# Changing a minibinder against a site-specific integrase

The target was a site-specific integrase from Streptosporangiaceae, possibly a single domain of it.

Target sequence: MAARRGGASVPRGRCIALIPYYAGARISEVVRLDTDDVQLSARKGRLRLYGKCGKFREVDIHPQLRAELQLWLDEHPNWPNADGNRALFLAVELP

Starting binder: MIREIRKEVVEAVMNGDRRALKRAARKFKRVVRRIRRRGLPLSDDVMDLRPHLMLIMQFAGIPFHPQ

In silico complex, binder last:
Amino acid sequence: MAARRGGASVPRGRCIALIPYYAGARISEVVRLDTDDVQLSARKGRLRLYGKCGKFREVDIHPQLRAELQLWLDEHPNWPNADGNRALFLAVELP
Amino acid sequence: MIREIRKEVVEAVMNGDRRALKRAARKFKRVVRRIRRRGLPLSDDVMDLRPHLMLIMQFAGIPFHPQ
């Protein structure tokens, strides 16, 4: 089970693939997200994206992305170093 | 061209299709090679997709070293 946490097609990897595609985000913006930048309700969500100079924008979350973010957020507390870590995507480094 | 590759990457990830992901990665490498061979600068789309694809390939456990 632990070996599959880093896969591309599990919720973490699927979210990393979908956010740039649906929200028009640069990958650098995605890796900087905190968990509180994602606000989900039953069928909707909003995503706060931070650019340079402290500016941000909010975008509506596509239903497919909302579903994957919910799955990832449900799993997030069980990842290594999740306790006390605000980062949405734990253990991600840009190349 | 890059927009098509980006869509292919997303679809491959969502379908769990490793072969499609490898094909998209090969397409990306060919596009970069073609641009460099012509002496042209890489566009913003290429510059953004490169680290995104590297992360996805790393997560998939597939060796990927784009130049």

All structures and binding outcomes here were predicted by computation, not measured in an experiment.

Round 1. The change A12V enlarged an alanine in binder helix 1 that only grazed target S9. Predicted affinity slipped, so the starting design remained the baseline. The variant could not be placed reliably on the target, leaving no contacts to explain the loss.

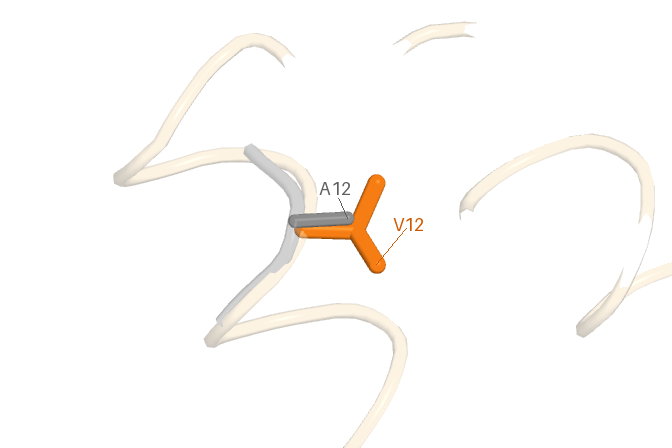
A12V, with the old side chain gray and the new one orange; target residues, blue in close-ups, are too distant to be drawn here. The close-ups each come from a single predicted structure, whose polar contacts are dashed; the discussion ignores those that don't recur across predictions.

Round 2. I56V/F59Y altered binder helix 3, where I56 rested on target A17 and F59 lay against target A8, R12, G13 and I16. My read of the prediction was a loss in affinity, and neither change was kept. No dependable complex emerged. Either the shorter valine or the added hydroxyl could have disturbed the fit.

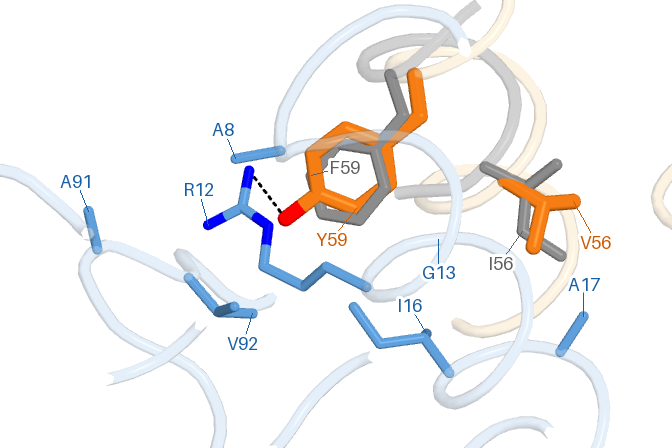
I56V/F59Y with target A8, R12, G13, I16 and A17.

Round 3. K7D/V32M replaced a helix 1 lysine lying against target Y21 and a helix 2 valine with no lasting target contact. The outcome for predicted binding was a large improvement, and this became the baseline. Binder D7 both touched and hydrogen-bonded to target Y21, and binder R6 now met that tyrosine too. Aspartate can accept a hydrogen bond from a tyrosine hydroxyl, which may have helped. Binder M32 stayed off the interface, but the changes were never tested apart.

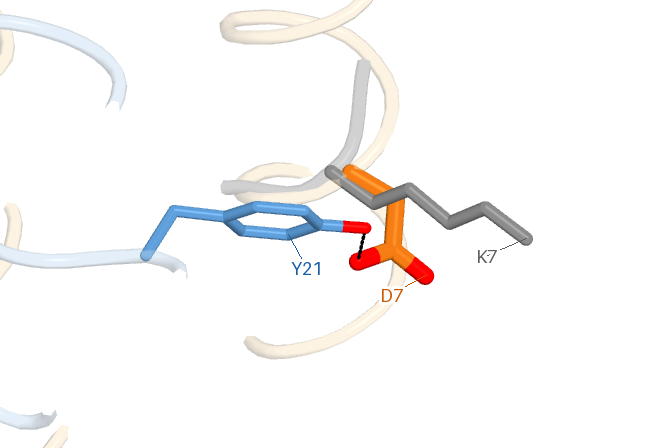
K7D with target Y21.

Round 4. G16T/M54E changed a loop glycine that brushed target S9 and a helix 3 methionine resting on target P95. Modelled in complex, the variant seemed a far weaker binder and was dropped. Binder T16 skimmed target R14, E54 held no steady contact, and binder V13 lost its backbone hydrogen bond to target S9. Losing either glycine's flexibility or methionine's nonpolar contact might have been responsible.

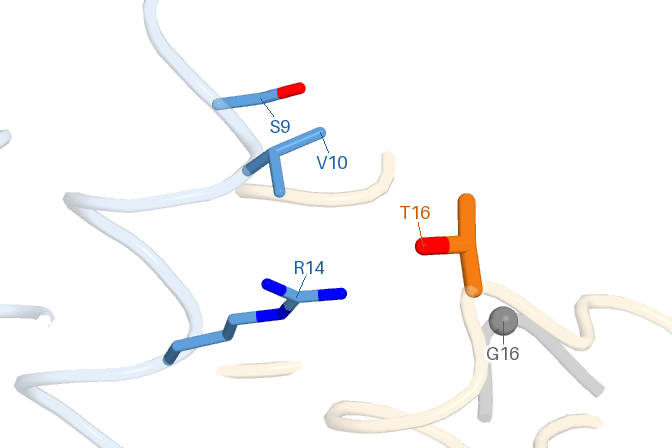
G16T with target S9, V10 and R14.

Round 5. R6E reversed the charge of the helix 1 arginine that leaned on target Y21. Predicted affinity fell steeply, and the baseline stood. No trustworthy placement was found. Arginine's flat, positive end suits an aromatic ring, so glutamate was plausibly a poor substitute.

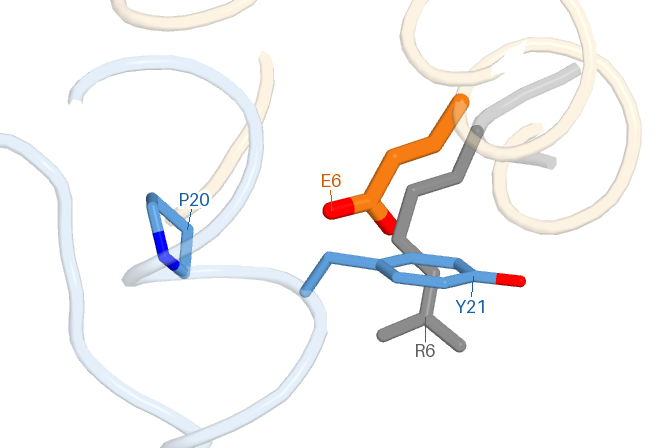
R6E, overlaid on the earlier pose, with target P20 and Y21.

Round 6. L55N replaced a helix 3 leucine nestled among target I16, I27 and V92. I read the prediction as a large loss in affinity, so leucine stayed. The variant had no reliable bound arrangement. Those target side chains are hydrophobic, and a polar amide would probably shed water there without finding hydrogen-bond partners in return.

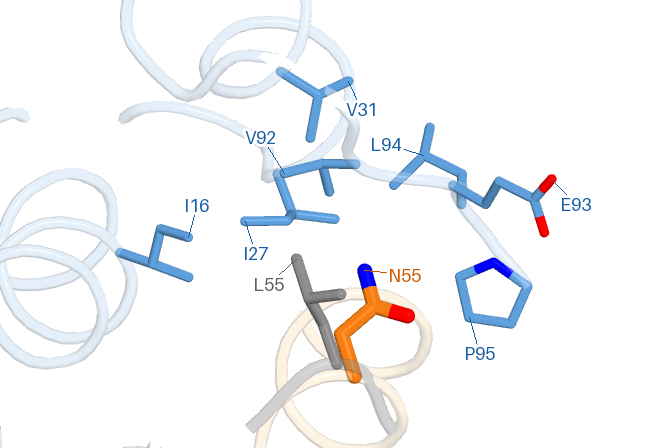
L55N, overlaid on the earlier pose, with target I16, I27, V31 and V92.

Round 7. V10L/P51L changed a helix 1 valine touching target Y21 and a helix 3 proline touching target I27. The computed outcome was a steep decline in binding, and both were discarded. The complex was too uncertain to interpret, though either larger side chain might have crowded the interface.

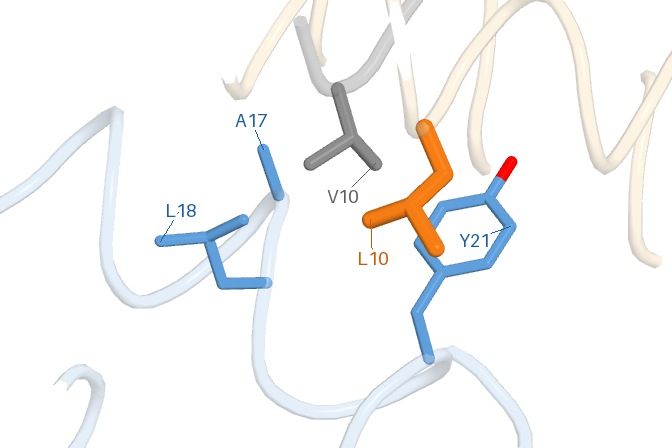
V10L with target A17, L18 and Y21.

Round 8. F59E put an acid in place of the helix 3 ring that covered target G7, A8, R12, G13 and I16. The modelled variant appeared to bind more strongly and became the baseline, carrying K7D/V32M along. Binder E59 formed a salt bridge with target R12 and a backbone-to-backbone hydrogen bond with target G7, while still touching I16. Pairing with the arginine's charge probably outweighed the loss of the ring and of backbone hydrogen bonds from binder V13 and M14 to target S9 and R14.

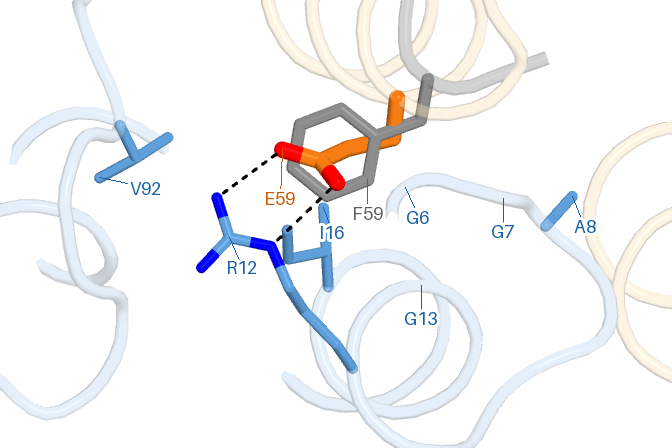
F59E with target G7, A8, R12, G13 and I16.

Round 9. D48Q/P51I changed two helix 3 residues, an aspartate that just reached target R26 and the proline on target I27. Predicted affinity was roughly preserved, and the baseline did not change. Binder Q48 lay against target R26 and hydrogen-bonded to the I27 backbone, while binder I51 kept the I27 contact. Binder D44 gained a salt bridge to target R26, but binder L55 left I27, so gains and losses may have cancelled.

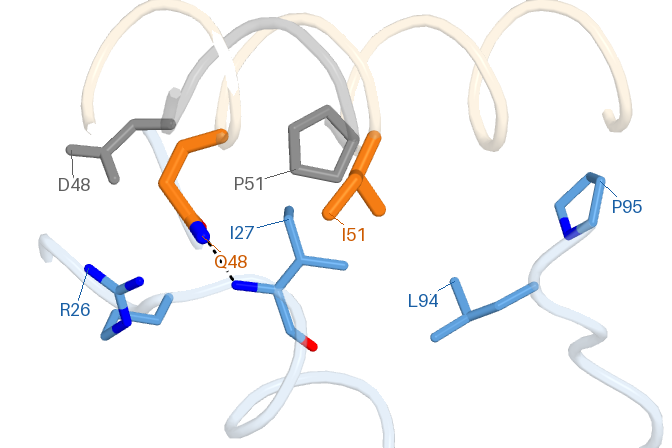
D48Q/P51I with target R26, I27, L94 and P95.

Round 10. D7N/P51V neutralized the aspartate hydrogen-bonded to target Y21 and replaced the proline beside target I27. The prediction pointed to a large loss in affinity, and the pair was set aside. Binder V51 reached target I27 and P95, but binder N7 scarcely met target Y21 and binder R6 came off it. A loosened hold on the tyrosine was one plausible cause, although valine could have contributed.

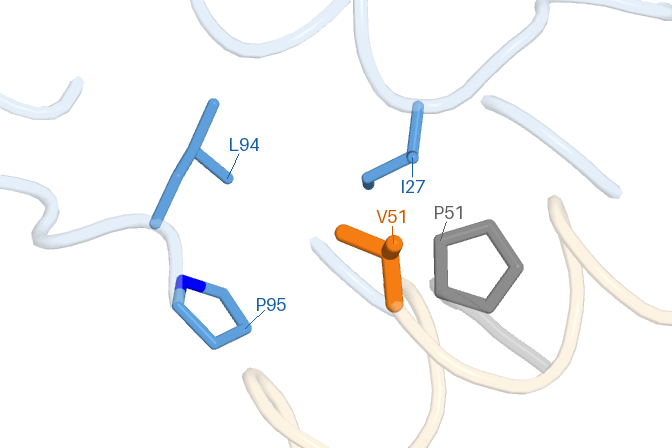
P51V with target I27, L94 and P95.

Round 11. R6H/I56V shortened the helix 1 arginine on target Y21 and the helix 3 isoleucine on target A17. The result was a sharp decline in predicted binding, leaving the baseline in place. Binder H6 only brushed target P20 and Y21, V56 had no lasting contact, and binder L55 lost target I16. Both replacements seemed to lack reach, though their effects could not be separated.

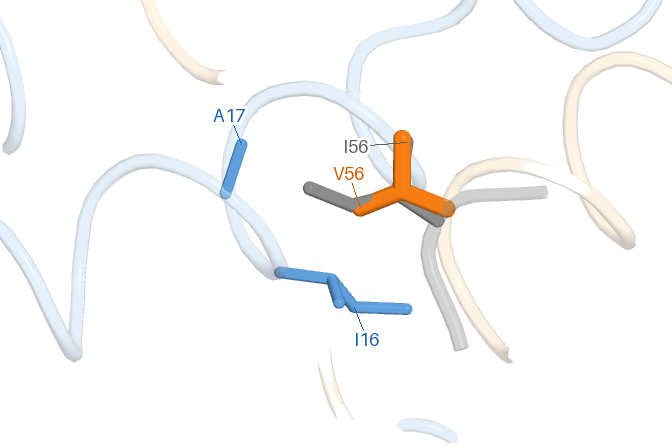
I56V with target I16 and A17.

Round 12. M14Q/A60R replaced a helix 1 methionine set against target R14, L18 and E68, and a helix 3 alanine grazing target G7 and A8. In the model, this variant looked a far weaker binder, and it was not kept. Binder Q14 retained target L18 and hydrogen-bonded to Y22 and Q64, while binder R60 skimmed target G13 and R14. The whole binder shifted, however, taking its R6 and D7 off target Y21. The new hydrogen bonds apparently could not compensate.

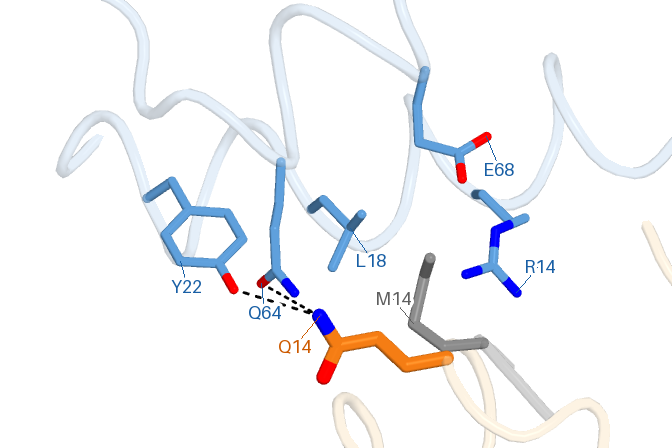
M14Q with target R14, L18, Y22, Q64 and E68.

Round 13. V13T/P51W changed a helix 1 valine contacting target A8, R14 and A17, along with the proline on target I27. Predicted affinity dropped sharply, and the baseline held. Binder W51 spread over target I27, S28, V31 and L94, but binder T13 lost target A8, and binder R6 and D7 lost target Y21. The bulky ring or the more polar threonine may have unseated helix 1.

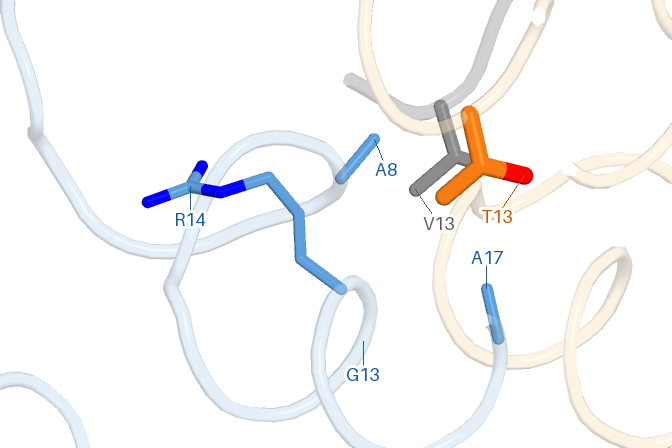
V13T with target A8, G13, R14 and A17.

Round 14. L21R/D48L replaced a helix 2 leucine with no steady target contact and the aspartate at the edge of target R26. My reading was a large predicted loss in affinity, so neither went forward. No credible complex was available to explain it. Arginine might have disturbed the binder's own fold, or leucine might have suited its charged neighbour poorly.

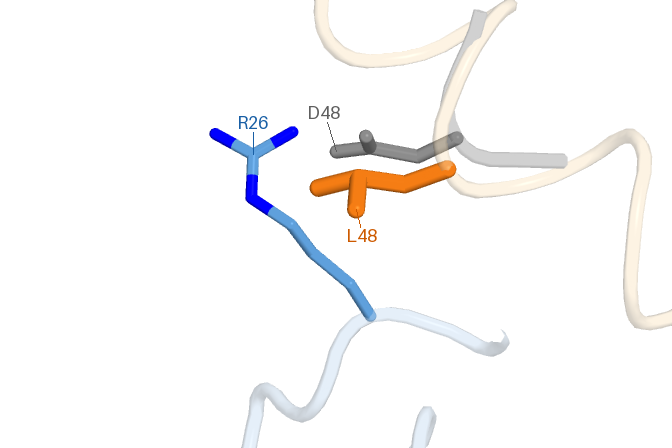
D48L, overlaid on the earlier pose, with target R26.

Round 15. P51I alone replaced the helix 3 proline touching target I27. The computed outcome for binding was a large decline, and proline stayed. Binder I51 touched target I27 and P95, and binder D44, D45 and D48 engaged target R26. Yet binder D7 no longer rested against target Y21, nor binder L55 against target I16, suggesting that local gains cost fit elsewhere. Comparison with round 9 implied that D48Q had offset this penalty.

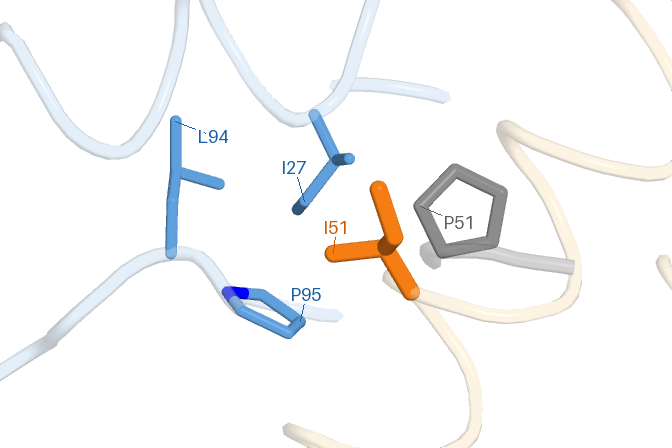
P51I with target I27, L94 and P95.

Round 16. D48E/A60I enlarged two helix 3 residues that lightly touched the target, the aspartate at R26 and the alanine at G7 and A8. The modelled variant seemed to bind about as well as the baseline, which was retained. Binder E48 lay along target R26 and hydrogen-bonded to the I27 backbone, while binder I60 found no steady partner. The contacts did not explain why this brought no benefit.

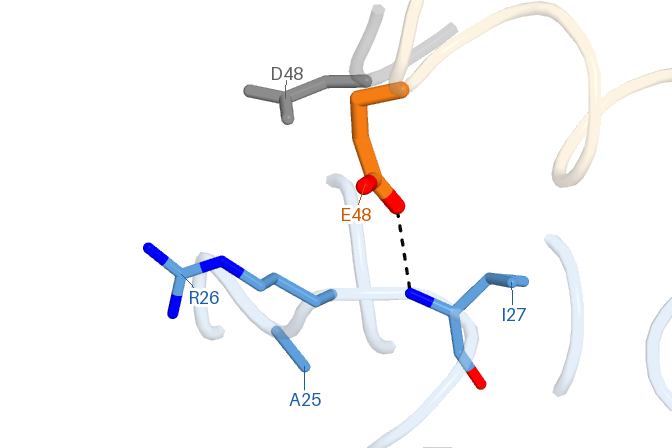
D48E with target A25, R26 and I27.

Round 17. D48N/H52E changed the aspartate near target R26 and a helix 3 histidine that hydrogen-bonded to the backbone of target I16 and A17 and touched A17, P20 and I27. Predicted affinity fell a long way, and both were rejected. Binder N48 still only grazed target R26. Binder E52 kept target P20 and I27 but lost the hydrogen bonds. Histidine can donate to backbone carbonyls and charged glutamate cannot, a likely explanation, though H52E was not tested alone.

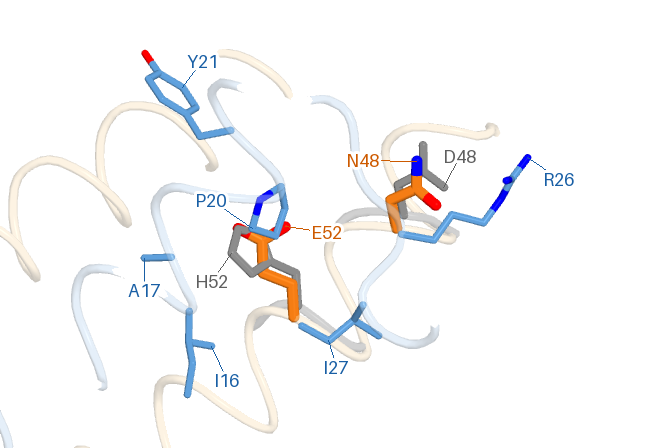
D48N/H52E with target I16, A17, P20, Y21, R26 and I27.

The best design came from round 8. It carried K7D/V32M/F59E and was predicted to bind far better than the start, with a confidently modelled interface.

Final binder: MIREIRDEVVEAVMNGDRRALKRAARKFKRVMRRIRRRGLPLSDDVMDLRPHLMLIMQEAGIPFHPQ

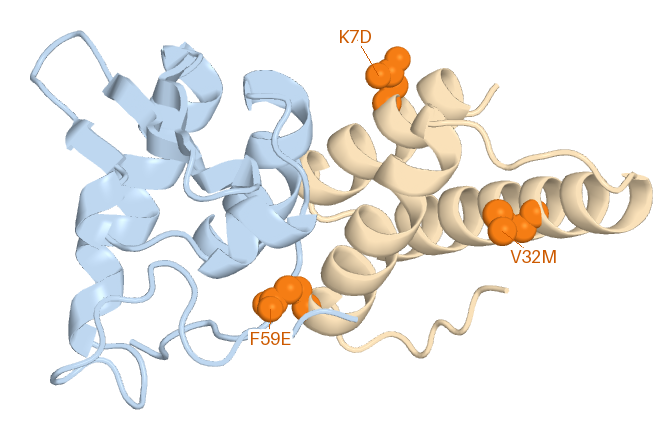
The final complex, with the target pale blue, the binder pale orange and side chains that differ from the start as orange spheres.

On binder helix 1, the predictions favored arginine at 6, aspartate at 7 and a compact valine at 10, all gathered around target Y21. Nonpolar V13 and M14 of the binder covered the target helix bearing R14, A17 and L18. On helix 3, they favored proline at 51 against target I27, a hydrogen-bonding histidine at 52, hydrophobic side chains at 54, 55 and 56, and glutamate at 59 to pair with target R12. Binder position 48 tolerated glutamine or glutamate in the pairs tried.

The predictions argued most directly against a negative charge at binder position 6, a small polar residue at 55, valine at 12 and isoleucine alone at 51. They also consistently disfavored variants that gained contacts elsewhere while loosening the hold on target Y21.